The target was a Peptidase C39 domain-containing protein from Chloroflexota.

Target sequence: MKLSVTHFRQQQPYTCLVTCVRMILAYAGQDHTEDELSNAFNTIPMWGTQPEAVISGLETLGYHGLWFENAGLERLFDLLNHGWPVIVFLRAADLPHGHTGIHAIVIIGIEGNDILYLDPTVEKELHLDIPLFLVAWANLGNQGMVAWI

Starting binder sequence: MKIRIRWRRRRRTGDDRVLVRITLENGEIVRKEIEVDPDELEGEVEADGPKAFANDKPIPIVDVEVLN

The predicted pose of the binder on its target:
């Protein structure tokens, strides 16, 4: 199963989380620019965006956000099946792209033995083997974030 | 989808929104901002949540901590 999420590419090296939120808000029918969301989430140039600030900023915009950790694959599957794309946090080095630092991506589906995702640094749909994803996800505490109207 | 959150805090901040850390029985942790009565030290709210966290397979809440 796969959700039809519009892909956006991050405009700054520190805006991966903002861009992930942009994608899930657009999926919910709410279009924002990266700059609007960076301001709402108090993004700090070169340092990025705190997840707490995303939760607070979503509420200020009139939306809702939920940040979770210690989740399992069943939780991720349940969210996707109910139509909720999921932001997850990974060490970038655990992805095939070899990035450094903490990175955010949007999980859009599970098909066969693959996690399907959108990465703000590239402009194509990607996939990762479920066992490899689970190791990467566990390295940062199985964290995720969802938003809705 | 609503989740029912029973919260308490040690002091009033004057804010009508607080960030809570919710621990579920299975060890999952959820952080969400909720609306509160700024004049109260405790209460119960129903907050919007994804269906997977609220109704289909409810996992009991075992702790709620106000973070601010």
């Amino acid at each position: 199963m796969k959700l039809s999420v519009t892909h956006f590419r991050q405009q700054q090296p520190y805006t991966c989380l903002v861009t992930c939120v942009r994608m899930i808000l657009a999926y919910a029918g709410q279009d924002h620019t990266e700059d609007e969301l960076s301001n709402a989430f108090n993004t700090i140039p070169m340092w990025g965006t705190q997840p707490e600030a995303v939760i607070s900023g979503l509420e200020t915009l009139g939306y809702h956000g939920l940040w979770f950790e210690n989740a399992g694959l069943e939780r991720l599957f349940d969210l996707l099946n109910h139509g909720w794309p999921v932001i997850v946090f990974l060490r970038a080095a655990d992805l095939p792209h070899g990035h450094t630092g903490i990175h955010a991506i949007v999980i859009i589906g599970i098909e066969g033995n693959d996690i399907l995702y959108l990465d703000p640094t590239v402009e194509k749909e990607l996939h990762l083997d479920i066992p490899l994803f689970l190791v990467a996800w566990a390295n940062l505490g199985n964290q995720g974030m969802v938003a809705w109207i | 989808m609503k989740i029912r959150i029973r919260w308490r805090r040690r002091r009033r901040t004057g804010d009508d929104r607080v960030l809570v850390r919710i621990t579920l029985e299975n060890g999952e942790i959820v952080r969400k901002e909720i609306e509160v009565d700024p004049d109260e030290l405790e209460g119960e709210v129903e907050a919007d949540g994804p269906k997977a966290f609220a109704n289909d397979k409810p996992i009991p809440i075992v702790d709620v901590e106000v973070l601010n």

Nothing was measured experimentally; all structures and binding effects are computational predictions.

## Step 1: I29N/A52R

Compared with the starting design, which served as the template, I29N/A52R was predicted to reduce affinity greatly. The variant could not be placed reliably on the target. Binder strand residue I29 had paired backbones with target E69 and packed against it, while loop residue A52 had nestled against target D78 and L79. Asparagine favors strands less than isoleucine, and arginine may have crowded the alanine site.

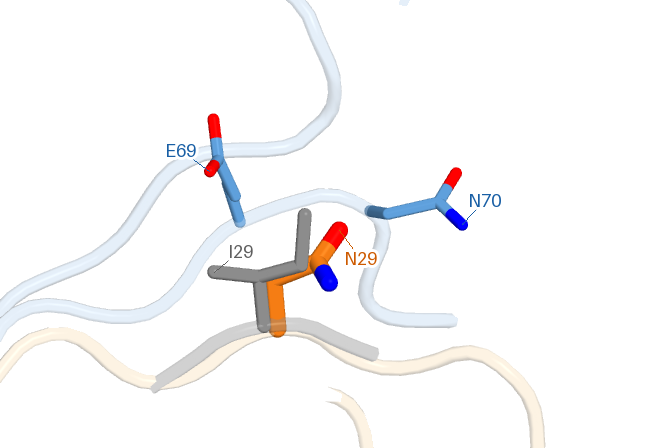
I29N beside target E69 and N70, with the old side chain gray, the new one orange and target residues blue. The close-ups each come from a single predicted structure, whose polar contacts are dashed; a bond that most other predictions lack is treated as absent in the text.

## Step 2: E28V/F53L

Adding E28V/F53L to the template made predicted binding much weaker, with no dependable pose. Binder strand residue E28 had formed a salt bridge with target R75, and loop residue F53 had rested on target L66, F68, R75 and L79. Losing the charge, the broad aromatic face or both could have been responsible.

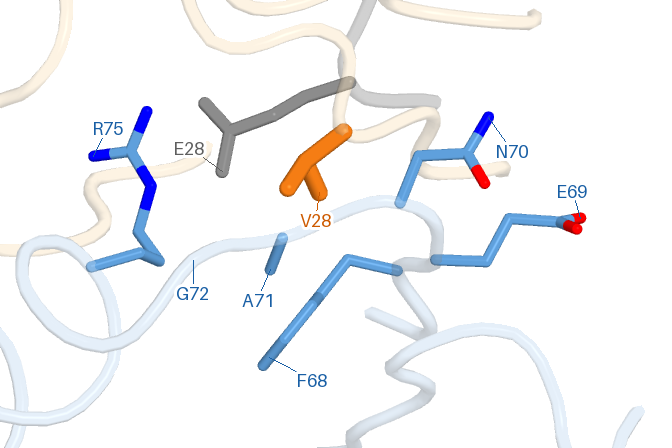
E28V laid onto the template's pose, near target F68, A71 and R75.

## Step 3: L19V/R31K/E33K/F53Y

With L19V/R31K/E33K/F53Y, computed affinity fell sharply, and the binder's position became uncertain. Binder L19 had only grazed the target. On the pairing strand, R31 had lain against target W67 and formed a salt bridge with E69, while E33 had hydrogen-bonded to target S56. Lysine changed the reach of the first and reversed the charge of the second, and tyrosine added a hydroxyl to the ring at 53. These effects could not be separated.

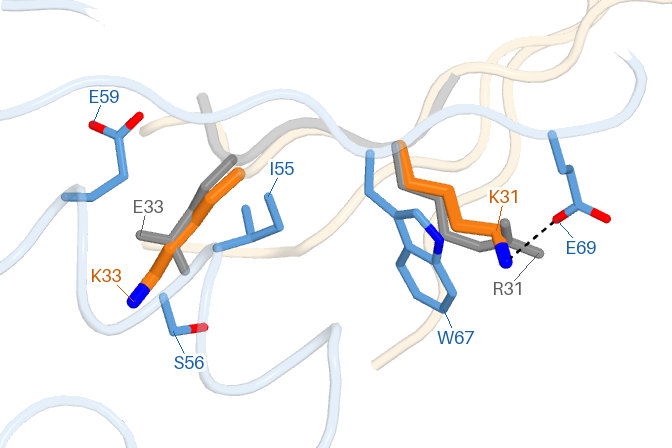
R31K and E33K with target S56, E59, W67 and E69.

## Step 4: E28A/K57R

Placed in the template, E28A/K57R shifted predicted binding very unfavorably and left the pose unresolved. Binder loop residue K57 had made no lasting target contact, and arginine conserved its charge. The likelier cause was therefore E28A, since alanine could not pair with target R75.

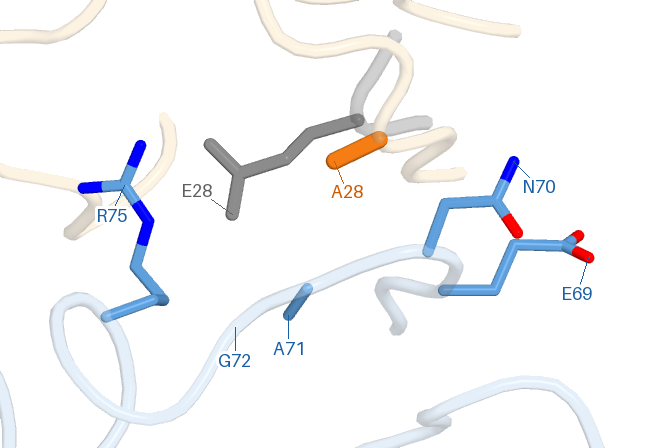
E28A laid onto the template's pose, near target A71 and R75.

## Step 5: G27A/I29L

For G27A/I29L, modelled binding deteriorated severely, and no trustworthy complex emerged. The backbone of binder G27 had hydrogen-bonded to target N70, close to the pairing of I29 with target E69. Alanine restricts the backbone angles open to glycine, and leucine lacks isoleucine's strand-favoring beta branch, so either might have disturbed this stretch.

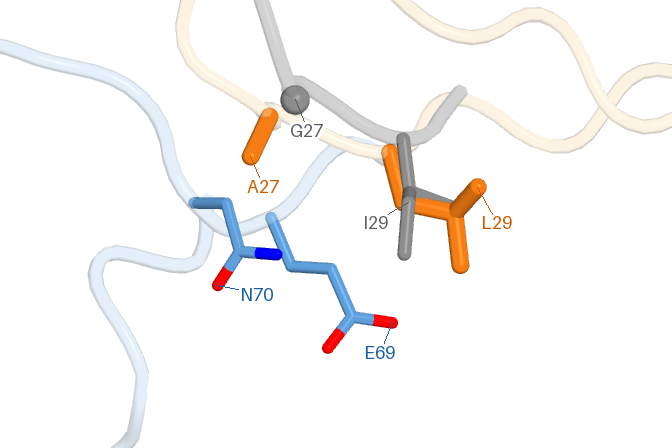
G27A and I29L laid onto the template's pose, beside target E69 and N70.

## Step 6: E28P/F53M

The E28P/F53M variant appeared a far weaker binder in the model, with no well-defined placement. Proline removed the charge facing target R75 and put a residue lacking an amide hydrogen into the binder's strand. Methionine exchanged the flat ring on target L66, F68 and L79 for a flexible chain. Both were plausible liabilities.

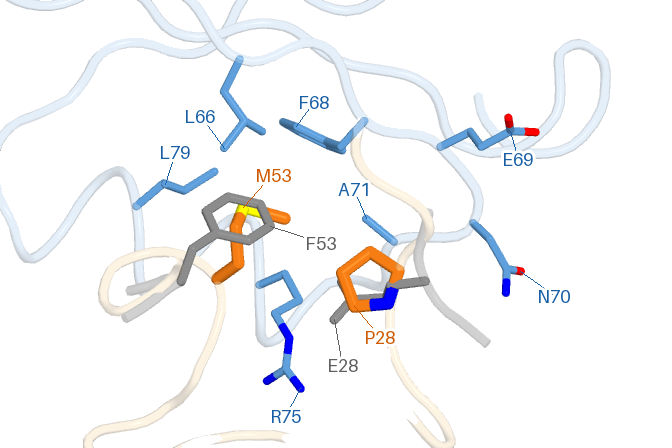
E28P and F53M with target L66, F68, A71, R75 and L79.

## Step 7: L19N/E28F/I29A/R31K

Relative to the template, L19N/E28F/I29A/R31K was predicted to lower affinity drastically, and its pose was unreliable. Besides making the binder's peripheral position 19 polar, it altered three residues of the pairing strand: E28 lost its charge, I29 most of its side chain and R31 its guanidinium. Their combined hold on target W67, E69 and R75 may have been too much to give up.

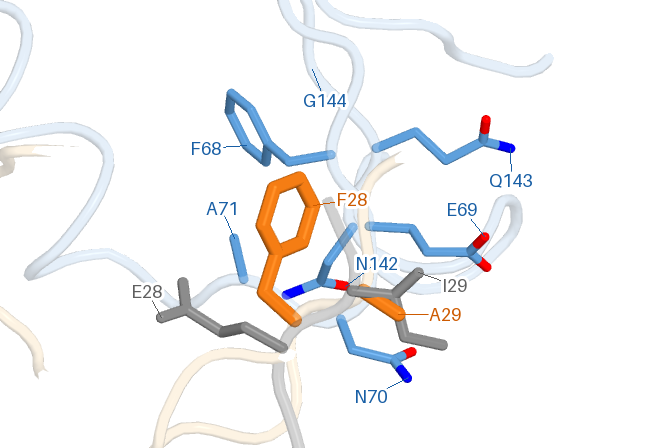
E28F and I29A laid onto the template's pose, near target F68, E69, N70 and A71.

## Step 8: R31N/D48T/K51S/I59W

Adding R31N/D48T/K51S/I59W made little difference to expected binding, and the template was kept. Binder N31 retained the backbone pairing and packing with target W67 and offered E69 a hydrogen bond in place of the salt bridge. Binder R21 also picked up a salt bridge to that glutamate, perhaps compensating. T48 and S51 gave up contacts with target H64 and H82, respectively, and binder W59 found no stable partner. A positive charge at 31 thus seemed dispensable in this combination.

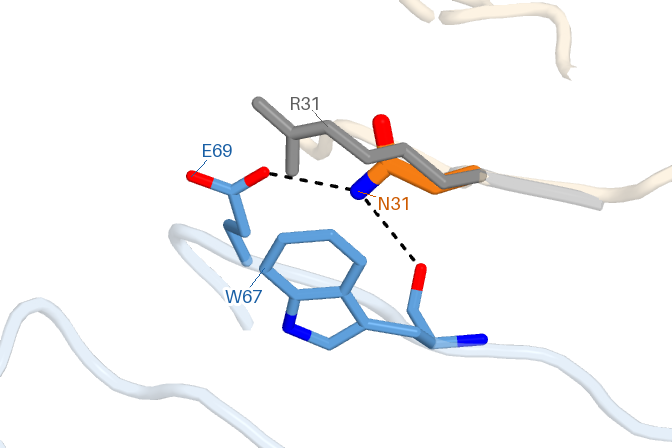
R31N beside target W67 and E69.

## Step 9: E33Q/K57Q

With E33Q/K57Q, predicted affinity stayed about the same, and neither replacement was adopted. Binder Q33 still packed on target S56 and E59. It shed the like-charge encounter with E59 but also the hydrogen bond to S56, effects that may have cancelled. Binder position 57 remained unengaged.

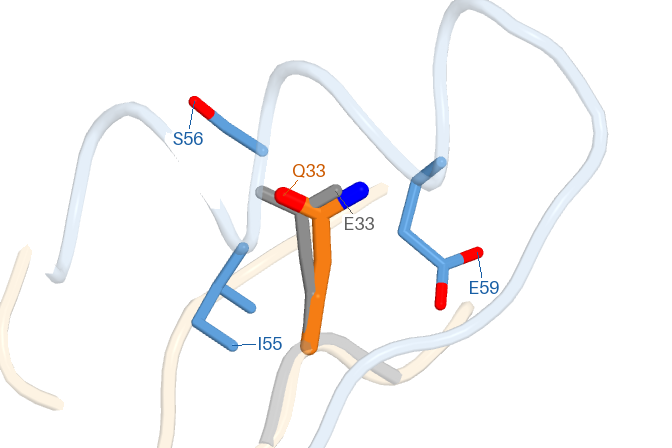
E33Q beside target I55, S56 and E59.

## Step 10: K51E/F53Y

Introducing K51E/F53Y shifted computed binding favorably, and this variant became the template. In the binder's loop, K51 had leaned on target H82, whereas E51 packed on target L66 and W148. Y53 lost the packing of F53, but both new residues made backbone hydrogen bonds to target R75, replacing the one from A52. Binder E28 also gained packing on target F68 and R75.

The benefit may have come from reseating the loop, though neither replacement could be credited alone. F53Y had also been present in step 3, so its effect depended on its companions or was outweighed there.

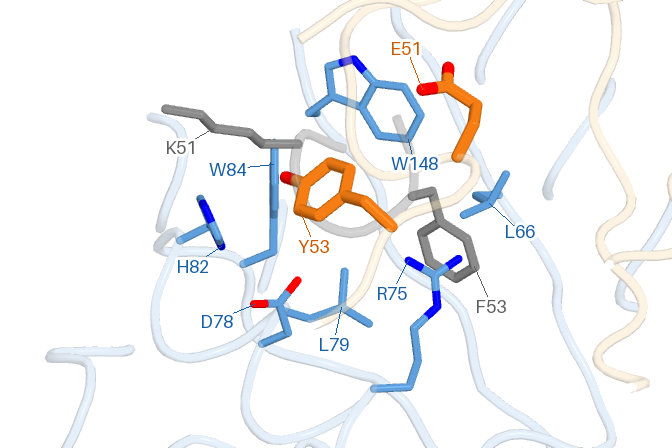
K51E and F53Y with target L66, R75, L79, H82 and W148.

## Step 11: R31V/A52M

For R31V/A52M, predicted binding deteriorated greatly against the new template. Binder V31 kept its backbone pairing and packing with target W67 but offered E69 no polar group, unlike the asparagine of step 8. M52 found no lasting contact where alanine had brushed target R75, and binder E28 lost its packing on target F68 and R75. The missing partner for E69 was a plausible contributor, as was the added bulk in the loop.

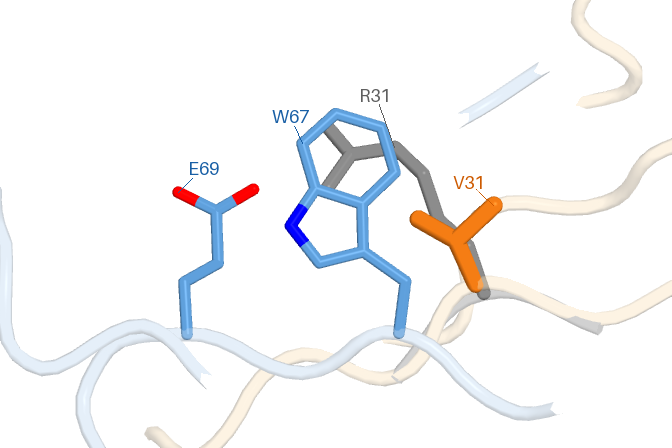
R31V beside target W67 and E69.

## Step 12: E28D/E33R/E51Q/A54L

The E28D/E33R/E51Q/A54L variant was modelled as a much weaker binder and could not be positioned with confidence. Aspartate kept the charge of binder E28 but shortened its reach toward target R75. The other replacements reversed the charge near target S56 and E59, neutralized binder E51 and enlarged a loop residue skirting target E74 and D78. Keeping an acid at 28 was not enough to protect this combination.

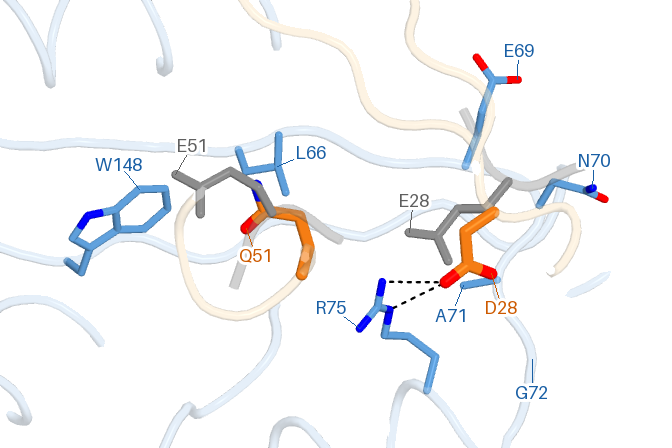
E28D and E51Q with target L66, A71, R75 and W148.

## Step 13: R17Q/G27H/A54N/D56R

Compared with the template, R17Q/G27H/A54N/D56R was predicted to reduce affinity. Binder R56 turned a like-charge approach to target D78 into a salt bridge but lost the hydrogen bond to H82. On the binder's second strand, Q17 gave up arginine's hydrogen bond to target T60 and most of its contact with E59. H27 preserved the backbone bond to target N70, while N54 made no stable contact. The losses, which included E28's packing on target F68 and R75, apparently outweighed the new ion pair.

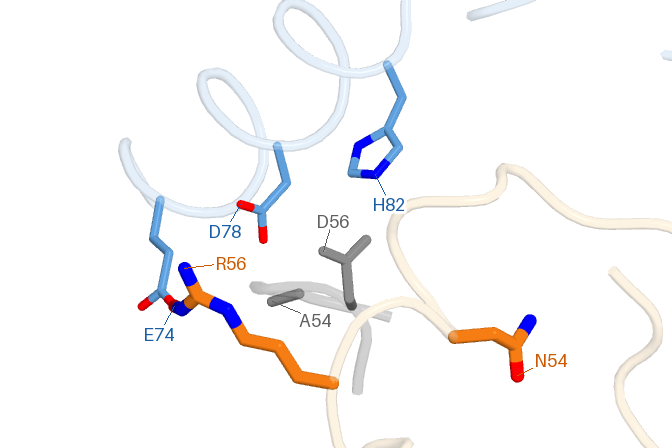
A54N and D56R near target E74, D78 and H82.

## Step 14: V30M/G49M

Adding V30M/G49M made predicted binding tighter, and both replacements were carried forward in a new template. Binder M30 packed on target L66, as valine had. On the fourth strand, M49 rested on target W148, which glycine had scarcely reached. Binder K32 moved from target L66 to W148 and regained a salt bridge with E59. Flexible, nonpolar methionines probably suited this leucine and tryptophan surface, although their separate contributions were unknown.

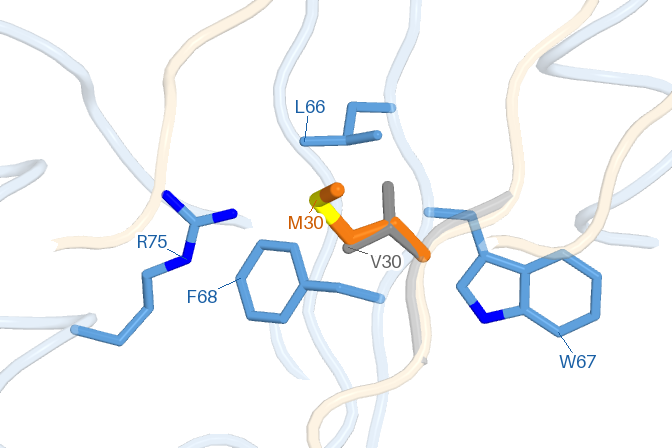
V30M with target L66, W67, F68 and R75.

## Step 15: E33N/P50V/E51G/A52V

With E33N/P50V/E51G/A52V, computed affinity dropped steeply. Binder P50 had packed on target L66, L79, W84 and W148, but valine kept only the tryptophans. G51 retained the backbone bond to target R75, whereas V52 hardly met that residue. N33 exchanged contacts with target I55 and S56 for a hydrogen bond to E59. Swapping proline for valine beside a new glycine probably loosened the loop and reduced its coverage of the hydrophobic patch.

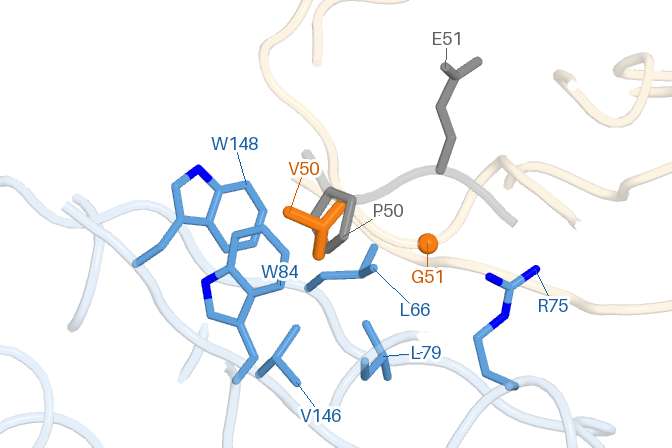
P50V and E51G with target L66, R75, L79, W84 and W148.

## Step 16: D48M/P50D

Placed in the template, D48M/P50D shifted predicted binding unfavorably. Binder M48 gained packing on target L66, but D50 kept none of proline's contacts. Binder M49 also left target W148, and E51 lost its backbone bond to target R75. A carboxylate was probably ill suited to this nonpolar patch, and, as in step 15, the loop had lost proline's rigidity.

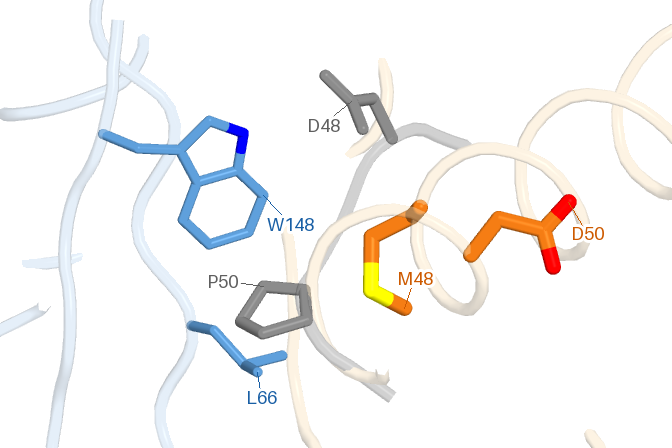
D48M and P50D near target L66 and W148, with the old binder laid onto the new pose.

## Step 17: D16E/R31H/K32A/A52P

For D16E/R31H/K32A/A52P, predicted binding improved, and all four replacements were retained. Binder H31 kept the backbone pairing with target W67, packed on W67 and E69, and hydrogen-bonded to E69. P52 extended alanine's contact to target D78, L79 and H82 and made a backbone bond to R75. A32 surrendered lysine's contacts with target E59 and W148, but binder R17 took up a salt bridge with E59. Position 16 stayed clear of the target. A stiffer loop and histidine's polar ring were plausible sources of the gain, though neither was tested alone.

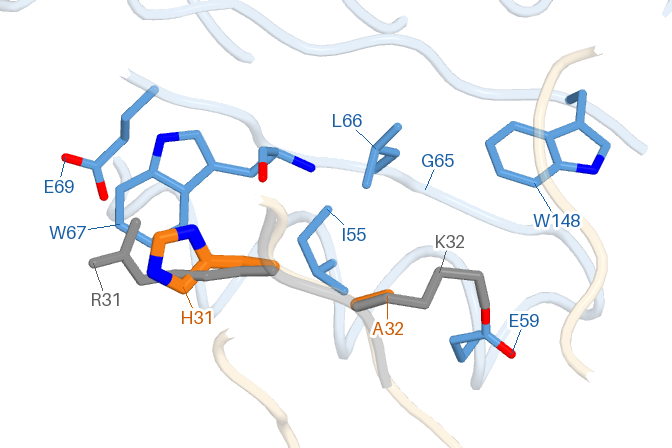
R31H and K32A with target E59, L66, W67, E69 and W148.

## What the predictions favored

The best design overall carried D16E/V30M/R31H/K32A/G49M/K51E/A52P/F53Y. It was predicted to bind far better than the start, with a confidently modelled interface.

Final binder sequence: MKIRIRWRRRRRTGDERVLVRITLENGEIMHAEIEVDPDELEGEVEADMPEPYANDKPIPIVDVEVLN

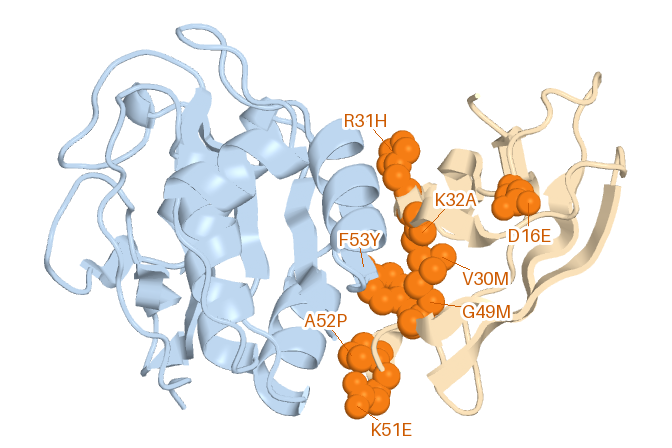
The final complex, with the target pale blue, the binder pale orange and side chains that differ from the start as orange spheres.

The predictions favored a binder strand laid along target W67 to N70, with backbone hydrogen bonds from positions 27, 29 and 31. G27, E28 and I29 stayed throughout, with E28 pairing with target R75. Every variant that changed 28 or 29 lost a reliable pose, though always alongside other replacements. Position 31 appeared to need a side chain that could both lie on target W67 and make a polar contact with E69. Histidine, arginine and asparagine did so, while lysine appeared only in poorly ranked combinations. Farther along, binder R17 paired with target E59, and either glutamate or glutamine served at 33.

The models also favored nonpolar cover for target L66, L79, W84 and W148, supplied by methionines at 30 and 49, prolines at 50 and 52, and an aromatic ring at 53. Binder E51 completed the loop by packing on target H82 and hydrogen-bonding to W84.

Since replacements always came in groups, the cautions were provisional. The predictions argued against disturbing the pairing strand, leaving target E69 without a polar partner, putting a positive charge at 33, replacing P50, placing a long side chain at 52 or removing the ring at 53.